User: The target is a nucleotidyltransferase domain-containing protein from Aliarcobacter butzleri.

Target sequence: MNPTIDTLIKNIQLFQLFTEVYLFGSVVQNKEFPNDIDLLLVYDKYSSEIQSEKDYIYSFLKKILNLHVDLTILSQEELLETKLLVKIGNFERLK

Starting antibody Fv, numbered sequentially along each chain: VH: EVQLVESGGGLIQPGGSLRLSCAASGLSIRKNYMHWVRQAPGKGLEWVSVLETDGSTYYADSVKGRFTISRNNSKNTLYLQMNSLRAEDTAIYYCARSRPNFFSSWGQGTLVTVSS VL: DIQMTQSPSSVSASVGDRVTITCRASQGIDYELAWYQQKPGKAPQLLIYASDLLHSGVPPRFSGSGSGTDFTLTITSLQPEDFASYYCQQTYDSTPLTFGGGTKVEIK

A model of the two together, with the target as the first chain:
């Protein structure tokens, strides 16, 4: 139903190096006219490809969605330590 | 760096079977969408099949029911089992990794010739 | 299936020329188009994704443009290593992914 969410799910293979992907911020809270895309990308094992994959994800999504993209990347351990999902509160799990 | 090396091509008669392999290094077959794409001699590119990270498989109509894509994660190897081969299956077969739906890495290909 | 119509099928050009290749999709595909270069006896290599984003290491003389149904690949100053075949590919509908018929760029 939300065209931004539908586009992200259509392109889920973009996130193939990440084990968990969460959407939050204005897109989740207000579906009518979001100004930006806030994504949390969670990896299990660090690899040097994580940084280059971040760059591909940013460039592709900015082009396809034509919105400001804000990417937060954490390890699974960092996600647990920061309790970031609890602090965010309202999110959509895409992967 | 990423390397994809295909093998298993050769000359086979119509109705025969052949299994192609794609050995990968620098990427994990399990963690990537992996494809076979073919090119008939002097012709363009044709998508054949995909194996998605969750194990789902999809095939072009021209090969559906005759070809099977699979992997062995411990060997980091992708396969294409080709049965009931036809002359029109004659092509160079490439394995490739996608991102998303465009092919960022390709092997060098292996030739399959189906001829009496 | 989304059909990709590529033109011209071949072009003869000299070093230093500007070469333009077009690709038309049978339906709207937004910006979801990739371009590949294939040298004789070699695998294709990615040049451009998302219509106009250059793949890492691709020289800036290559550029892409277009959206919707009409797309263009431009080489602004042809070099000897650019004599090859070029293919477009829609990335919009994955079942099946489809390619243009190719454009062979030959030395004049």
């Amino acid at each position: 139903m939300n065209p931004t969410i539908d586009t992200l799910i259509k392109n889920i293979q973009l996130f193939q190096l990440f084990t968990e992907v969460y959407l939050f911020g204005s897109v989740v809270q207000n579906k009518e006219f979001p100004n930006d895309i806030d994504l949390l990308l969670v990896y299990d094992k660090y690899s040097s490809e994580i940084q280059s994959e971040k760059d591909y994800i940013y460039s592709f999504l900015k082009k396809i969605l034509n919105l400001h993209v804000d990417l937060t990347i954490l390890s699974q351990e960092e996600l647990l330590e920061t309790k970031l999902l609890v602090k965010i509160g309202n999110f959509e799990r895409l992967k | 760096e990423v390397q994809l090396v295909e093998s298993g091509g050769g000359l086979i008669q119509p109705g025969g079977s052949l299994r192609l392999s794609c050995a990968a290094s620098g990427l994990s077959i399990r963690k990537n969408y992996m494809h076979w794409v073919r090119q008939a001699p002097g012709k363009g590119l044709e998508w054949v099949s995909v194996l998605e990270t969750d194990g789902s498989t999809y095939y072009a109509d021209s090969v559906k029911g005759r070809f099977t894509i699979s992997r062995n994660n411990s060997k980091n190897t992708l396969y294409l089992q080709m049965n009931s081969l036809r002359a029109e299956d004659t092509a160079i077969y490439y394995c490739a990794r996608s991102r998303p739906n465009f092919f960022s890495s390709w092997g060098q290909g292996t030739l399959v010739t189906v001829s009496s | 299936d989304i059909q990709m119509t590529q033109s011209p099928s071949s072009v003869s050009a000299s070093v230093g020329d500007r070469v333009t290749i077009t690709c038309r999709a049978s339906q709207g595909i937004d910006y979801e188009l990739a371009w590949y270069q294939q040298k004789p006896g070699k695998a294709p290599q990615l040049l451009i994704y998302a219509s106009d984003l250059l793949h890492s290491g691709v020289p800036p003389r290559f550029s892409g443009s277009g959206s919707g149904t009409d797309f263009t690949l431009t080489i602004t100053s042809l070099q000897p290593e650019d004599f090859a075949s070029y293919y477009c590919q829609q990335t919009y509908d994955s079942t099946p992914l489809t390619f243009g018929g190719g454009t062979k760029v030959e030395i004049k």

Reply: All structures and binding effects here are computed predictions, not measurements.

User: What does heavy N32T do in CDR-H1, where the asparagine rests against target Q16?

Reply: Predicted affinity rises, and this variant becomes the incumbent. The threonine still touches target Q16, while heavy R97 gains a salt bridge to target E53. The benefit may be indirect, through the positioning of nearby CDR-H3.

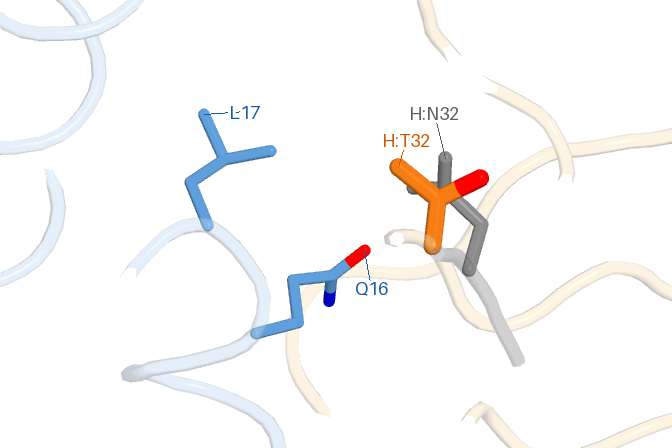
Heavy N32T beside target Q16 and L17, with the old side chain gray, the new one orange and target residues blue. These views use one predicted model apiece and draw its polar contacts as dashes; a bond that most other predictions lack is treated as absent in the text.

User: Heavy Y33 lies against target Q13 and Q16, with a backbone hydrogen bond to the latter. What about Y33T?

Reply: It is a poorer predicted binder than the incumbent. Threonine keeps the backbone bond and hydrogen-bonds to target Q13, but heavy S98 loses its bonds to target Q13 and Q16, and heavy R97 its bridge to target E53. The tyrosine probably helps organize these neighbors.

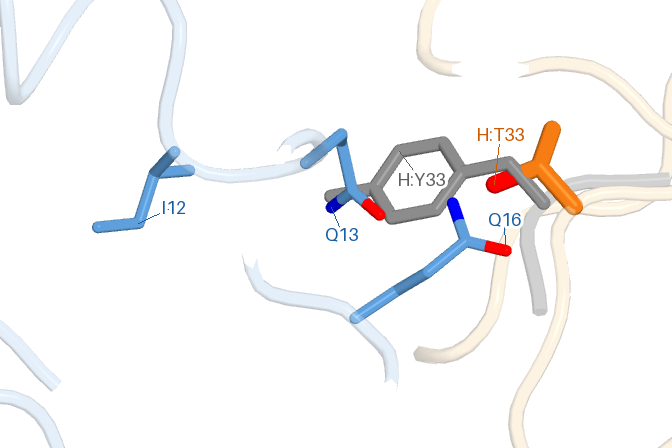
Heavy Y33T with target I12, Q13 and Q16.

User: Suppose heavy L27K and R99N come together. Heavy L27 grazes target E49, while heavy R99, in CDR-H3, pairs with target E53 and both touches and hydrogen-bonds to target Y56.

Reply: The pair is predicted to impair binding. The lysine forms a salt bridge with target E49, and the asparagine contacts target L14, Q16 and Y56 and hydrogen-bonds to E53. However, neither heavy 97 nor 99 now offers target E53 a salt bridge. That may outweigh the additions, though neither swap can be blamed alone.

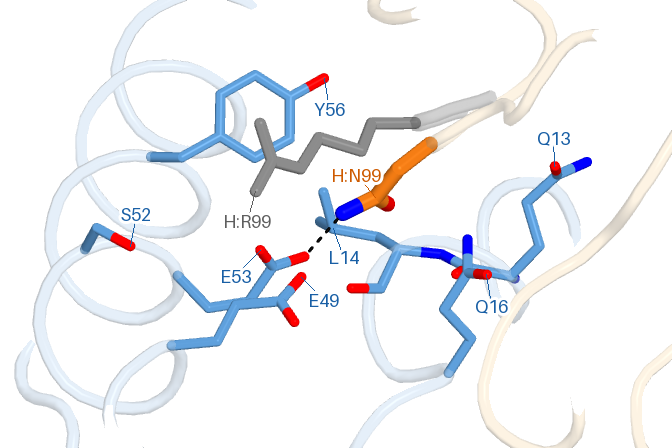
Heavy R99N among target L14, Q16, E53 and Y56.

User: Light Y31, in CDR-L1, leans on target K63. How does Y31F fare?

Reply: The swap is predicted to be tolerated, with binding about unchanged, so the incumbent stays. Phenylalanine touches target K63 and I64, which suggests that the hydroxyl is dispensable.

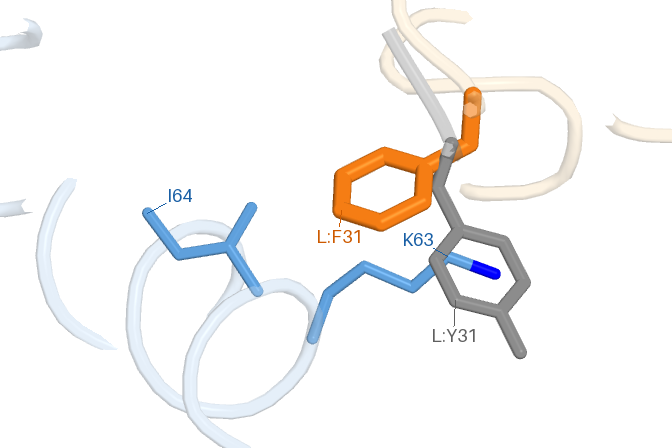
Light Y31F next to target K63 and I64.

User: And heavy S98D? This CDR-H3 serine hydrogen-bonds to target Q13 and has a backbone bond with target Q16.

Reply: Predicted affinity falls. Aspartate keeps only the backbone bond. Heavy P100 also leaves target F60, and heavy R97 and N101 lose bonds to target E53 and Q13, respectively. A larger, charged group seems to fit this polar network badly.

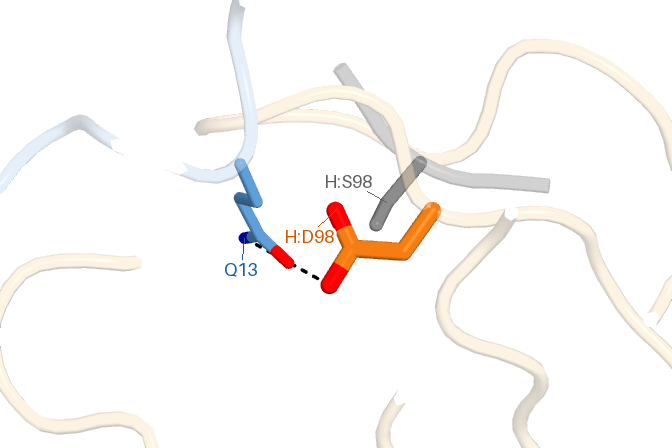
Heavy S98D beside target Q13.

User: Back at light Y31, whose ring meets target K63, what does Y31D do?

Reply: It gives a predicted loss. Aspartate touches target K63 without forming a salt bridge, while heavy T32 slips off target Q16 and heavy N101 loses its backbone bond to target Q13. Since phenylalanine is tolerated, a ring along the lysine's hydrocarbon stem probably matters more than an opposite charge.

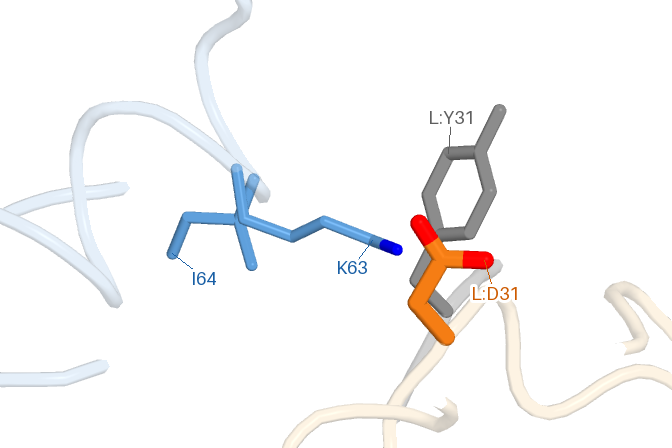
Light Y31D with target K63 and I64.

User: Heavy T53, in CDR-H2, only brushes target Q16. What happens with T53R?

Reply: This swap is predicted to be damaging. Arginine reaches target Q16 and bonds to its backbone, but also comes close to the positive charge of target K95. Heavy S98 and N101 lose bonds to target Q13. Repulsion and the disturbed network plausibly cost more than the new contact brings.

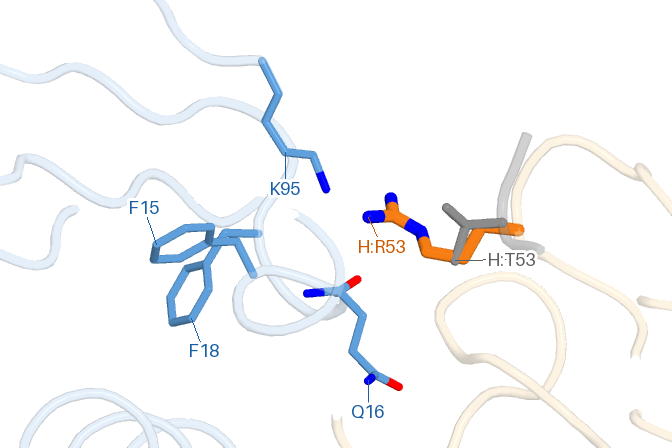
Heavy T53R near target F15, Q16, F18 and K95.

User: Light Y49 is a framework residue sitting against target Y56. What is predicted for Y49Q?

Reply: A large predicted loss. The variant cannot be placed reliably on the target, so there are no new contacts to interpret. The aromatic ring may provide a platform for the target's helix that flexible, polar glutamine cannot.

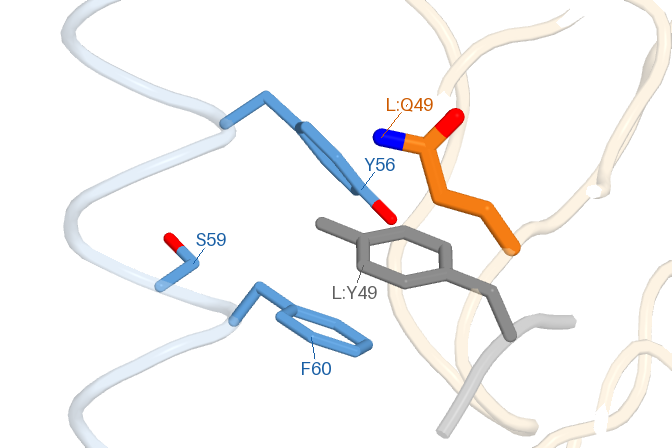
Light Y49Q with target Y56, S59 and F60.

User: How about heavy Y33F, which removes the hydroxyl from the tyrosine against target Q13 and Q16?

Reply: The variant is a poorer predicted binder. Phenylalanine stays on target Q13 but loses target Q16, and heavy R97, S98 and P100 each give up an interaction. The hydroxyl may help seat the ring, although the contacts do not show how.

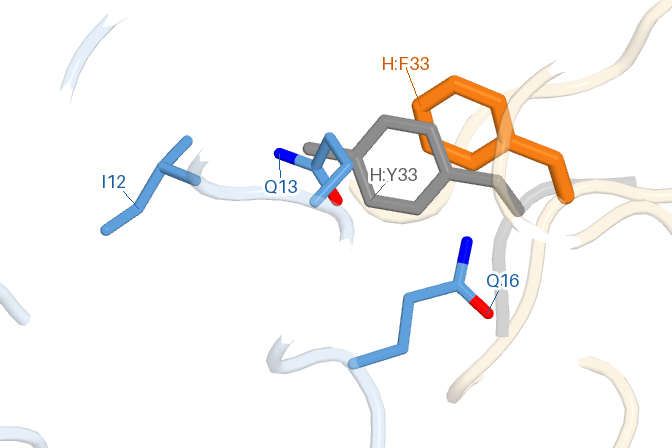
Heavy Y33F beside target I12, Q13 and Q16.

User: What does heavy R99L do? The arginine has a salt bridge to target E53, plus packing and a hydrogen bond with target Y56.

Reply: It is predicted to improve binding, and joins heavy N32T in the incumbent. Leucine keeps just the packing against target Y56, and heavy R97 loses a salt bridge to target E49. The contacts alone do not explain the gain. Perhaps arginine's polar bonds fail to repay the cost of desolvating and immobilizing it.

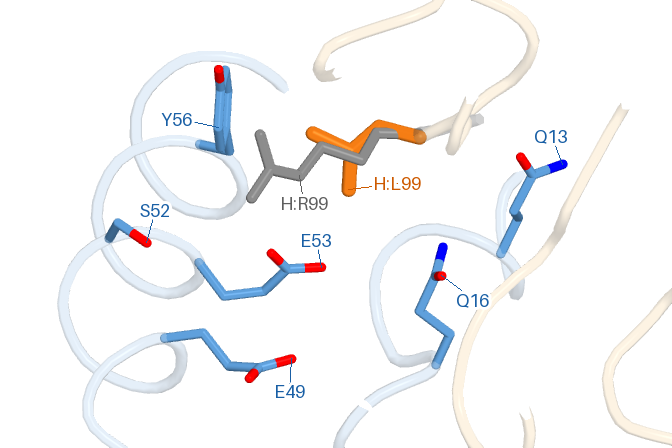
Heavy R99L among target E49, E53 and Y56.

User: Next door, heavy P100 nestles against target L14 and F60. What about P100A?

Reply: Predicted affinity rises, so the swap is carried forward. Alanine retains contact with target F60, and light Y92 gains a backbone hydrogen bond to target K10. Removing proline's constraint may let the loop settle while keeping a small nonpolar group at this hydrophobic patch.

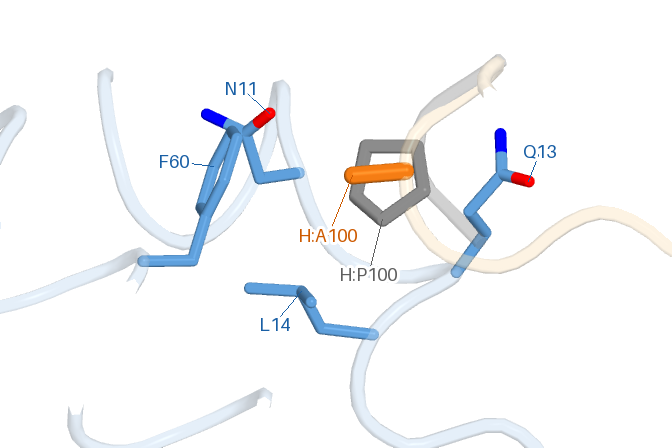
Heavy P100A with target N11, Q13, L14 and F60.

User: Now take heavy T32N with heavy L99T. The outgoing threonine touches target Q16, and the leucine target Y56.

Reply: Together they are predicted to be advantageous, giving a new incumbent with the original heavy N32 restored. That asparagine only skims the target. Heavy T99 lies against target E53 and Y56, hydrogen-bonds to E53 and makes a backbone bond to target Q13. Heavy L27, K31 and S104 pick up target E49, D44 and Y56, respectively, though some other contacts lapse. Threonine's methyl and hydroxyl may suit a site that is both aromatic and acidic, but the credit belongs to the pair.

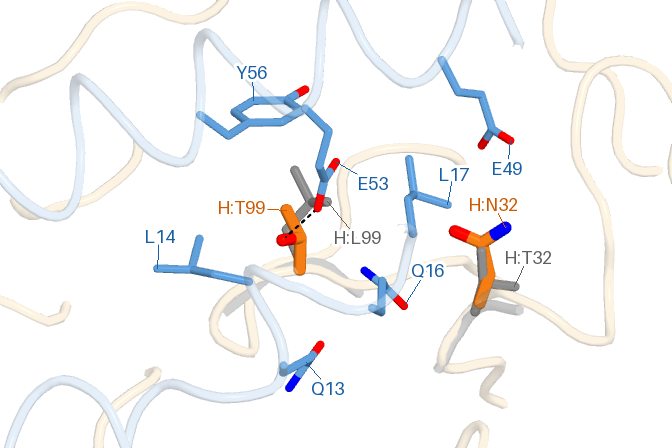
Heavy L99T and T32N with target Q13, Q16, E49, E53 and Y56.

User: What if heavy S98L replaces the serine that bonds to target Q13 and Q16?

Reply: Predicted affinity falls sharply. Leucine preserves the backbone bond to target Q16 but has no hydroxyl for target Q13. Heavy R97 switches from target E53 to E49, and heavy T99 loses its backbone bond to target Q13. The added bulk probably rearranges the loop.

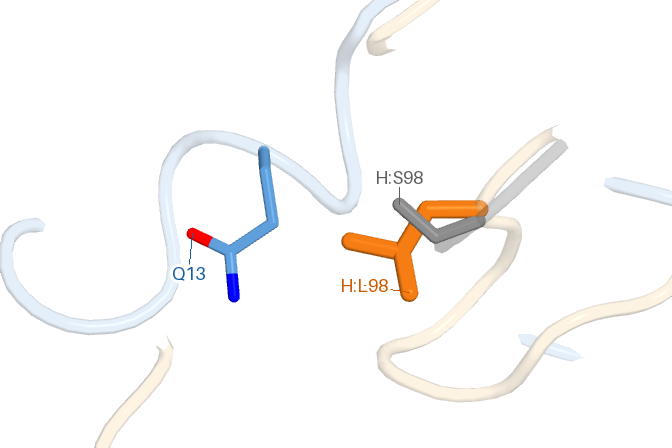
Heavy S98L next to target Q13.

User: Consider heavy T99N with light D52E. The threonine engages target Q13, E53 and Y56, and the CDR-L2 aspartate forms a salt bridge with target K63.

Reply: The combination is predicted to impair binding. Both new residues keep those partners, and heavy F102 gains contact with target F60, but the asparagine bonds to target E53 without nestling against it. A looser fit there is one possibility and the longer, more mobile glutamate another, and this variant cannot separate them.

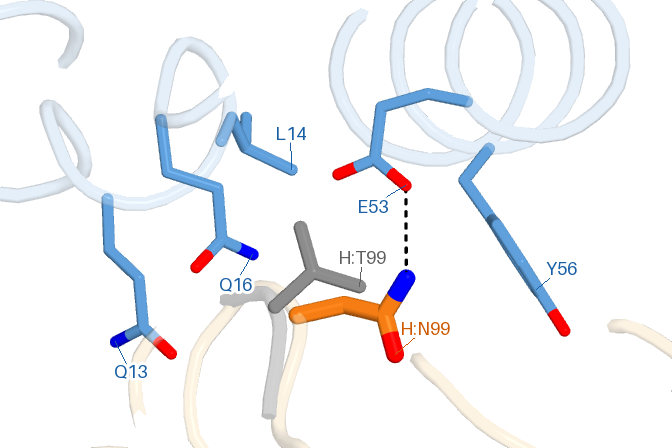
Heavy T99N among target Q13, E53 and Y56.

User: Heavy R97, at the base of CDR-H3, has a salt bridge to target E53. How does R97Y do?

Reply: It is a much poorer predicted binder. Tyrosine finds no lasting contact with the target. Despite some new bonds elsewhere, heavy K31 loses its bridge to target D44, and heavy T99 its backbone bond to target Q13. The arginine's charge likely anchors the loop at this acidic patch.

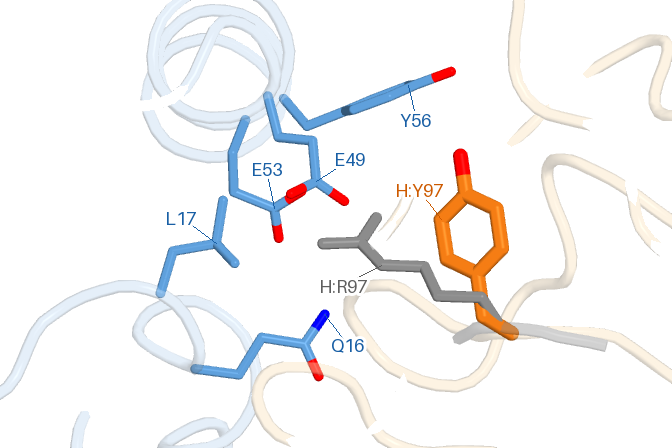
Heavy R97Y near target Q16, E49, E53 and Y56.

User: And heavy S98G with heavy T99F? The serine bonds to target Q13 and Q16, and the threonine meets target Q13, E53 and Y56.

Reply: The result is a large predicted loss. Phenylalanine spreads across target L14, E53, Y56 and I57, and glycine keeps the backbone bond to target Q16. New backbone bonds appear elsewhere, but the hydroxyl bonds to target Q13 and E53 vanish, and heavy F102 and S104 leave target Y56. Glycine may loosen the loop, the ring may crowd its neighbors, or both.

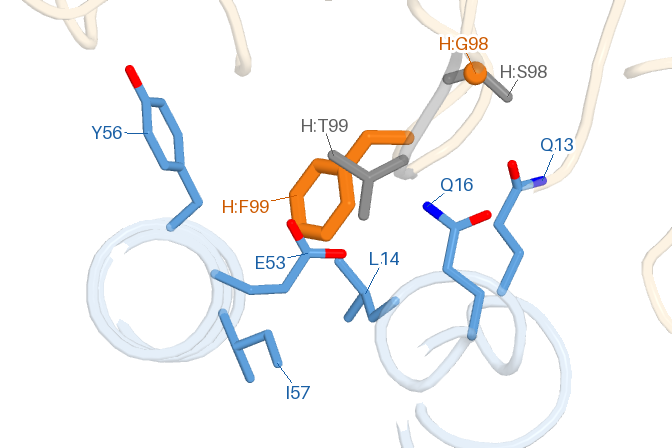
Heavy T99F and S98G with target Q13, L14, Q16, E53, Y56 and I57.

User: What does heavy Y33A do, given the tyrosine's contacts with target Q13 and Q16?

Reply: It is predicted to be severely damaging. Alanine still touches target Q13 and keeps the backbone bond to target Q16, but heavy T99 and N101 lose their bonds to target Q13. Read alongside threonine and phenylalanine, this suggests that the whole tyrosine supports the surrounding network.

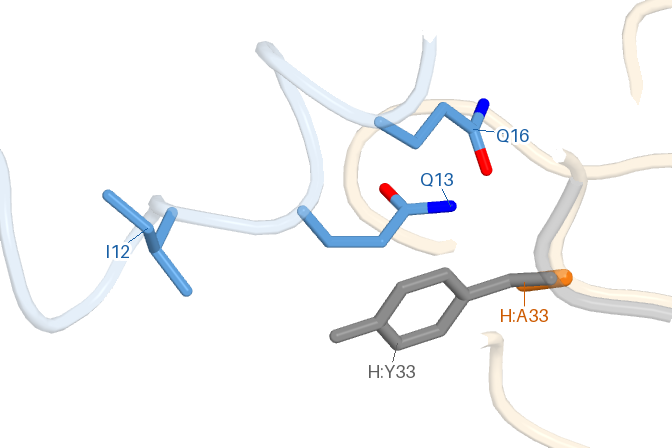
Heavy Y33A beside target I12, Q13 and Q16.

User: Which design comes out best overall?

Reply: The incumbent formed by heavy T32N and L99T is a far better predicted binder than the start, and its interface is modelled with confidence. Because heavy position 32 reverts, its only net swaps are heavy R99T and P100A.

Final design: VH: EVQLVESGGGLIQPGGSLRLSCAASGLSIRKNYMHWVRQAPGKGLEWVSVLETDGSTYYADSVKGRFTISRNNSKNTLYLQMNSLRAEDTAIYYCARSTANFFSSWGQGTLVTVSS VL: DIQMTQSPSSVSASVGDRVTITCRASQGIDYELAWYQQKPGKAPQLLIYASDLLHSGVPPRFSGSGSGTDFTLTITSLQPEDFASYYCQQTYDSTPLTFGGGTKVEIK

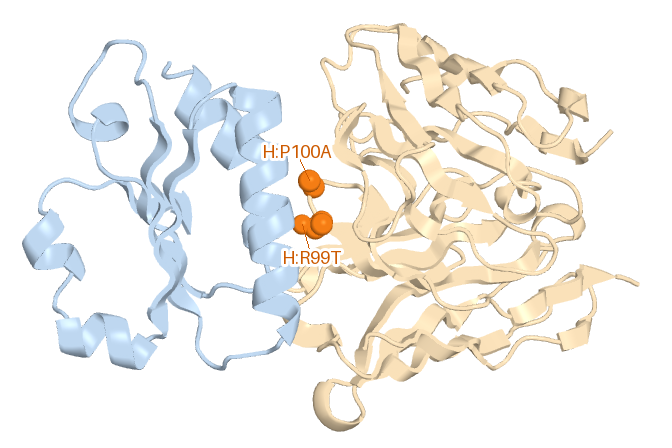
The whole final complex, with the target pale blue, the binder pale orange and side chains that differ from the start as orange spheres.

User: What does this target want from a binder?

Reply: The predictions favor an intact hydrogen-bond network around target Q13 and Q16, with tyrosine at heavy 33 and a small serine at heavy 98. They also favor arginine at heavy 97, facing acidic target E53. Heavy 99 does best with a modest, uncharged side chain against target Y56: leucine, or threonine in the company of heavy N32. At heavy 100, alanine is preferred to proline beside target L14 and F60.

On the light chain, the predictions favor aromatic rings, with tyrosine at 49 against target Y56 and F60, and tyrosine or phenylalanine at 31 along target K63. Light E32 and D52 form modelled salt bridges to target K10 and K63, though no variant isolates their value.

The predictions argue against trimming heavy Y33, adding bulk or charge at heavy 98, trading heavy R97 for a neutral ring, replacing those light-chain rings with smaller polar groups, or bringing a positive charge near target K95. Asparagine and phenylalanine at heavy 99 are also suspect, though they appear only in paired swaps. Several variants add contacts yet lose predicted affinity, so a swap is best judged together with what it does to its neighbors.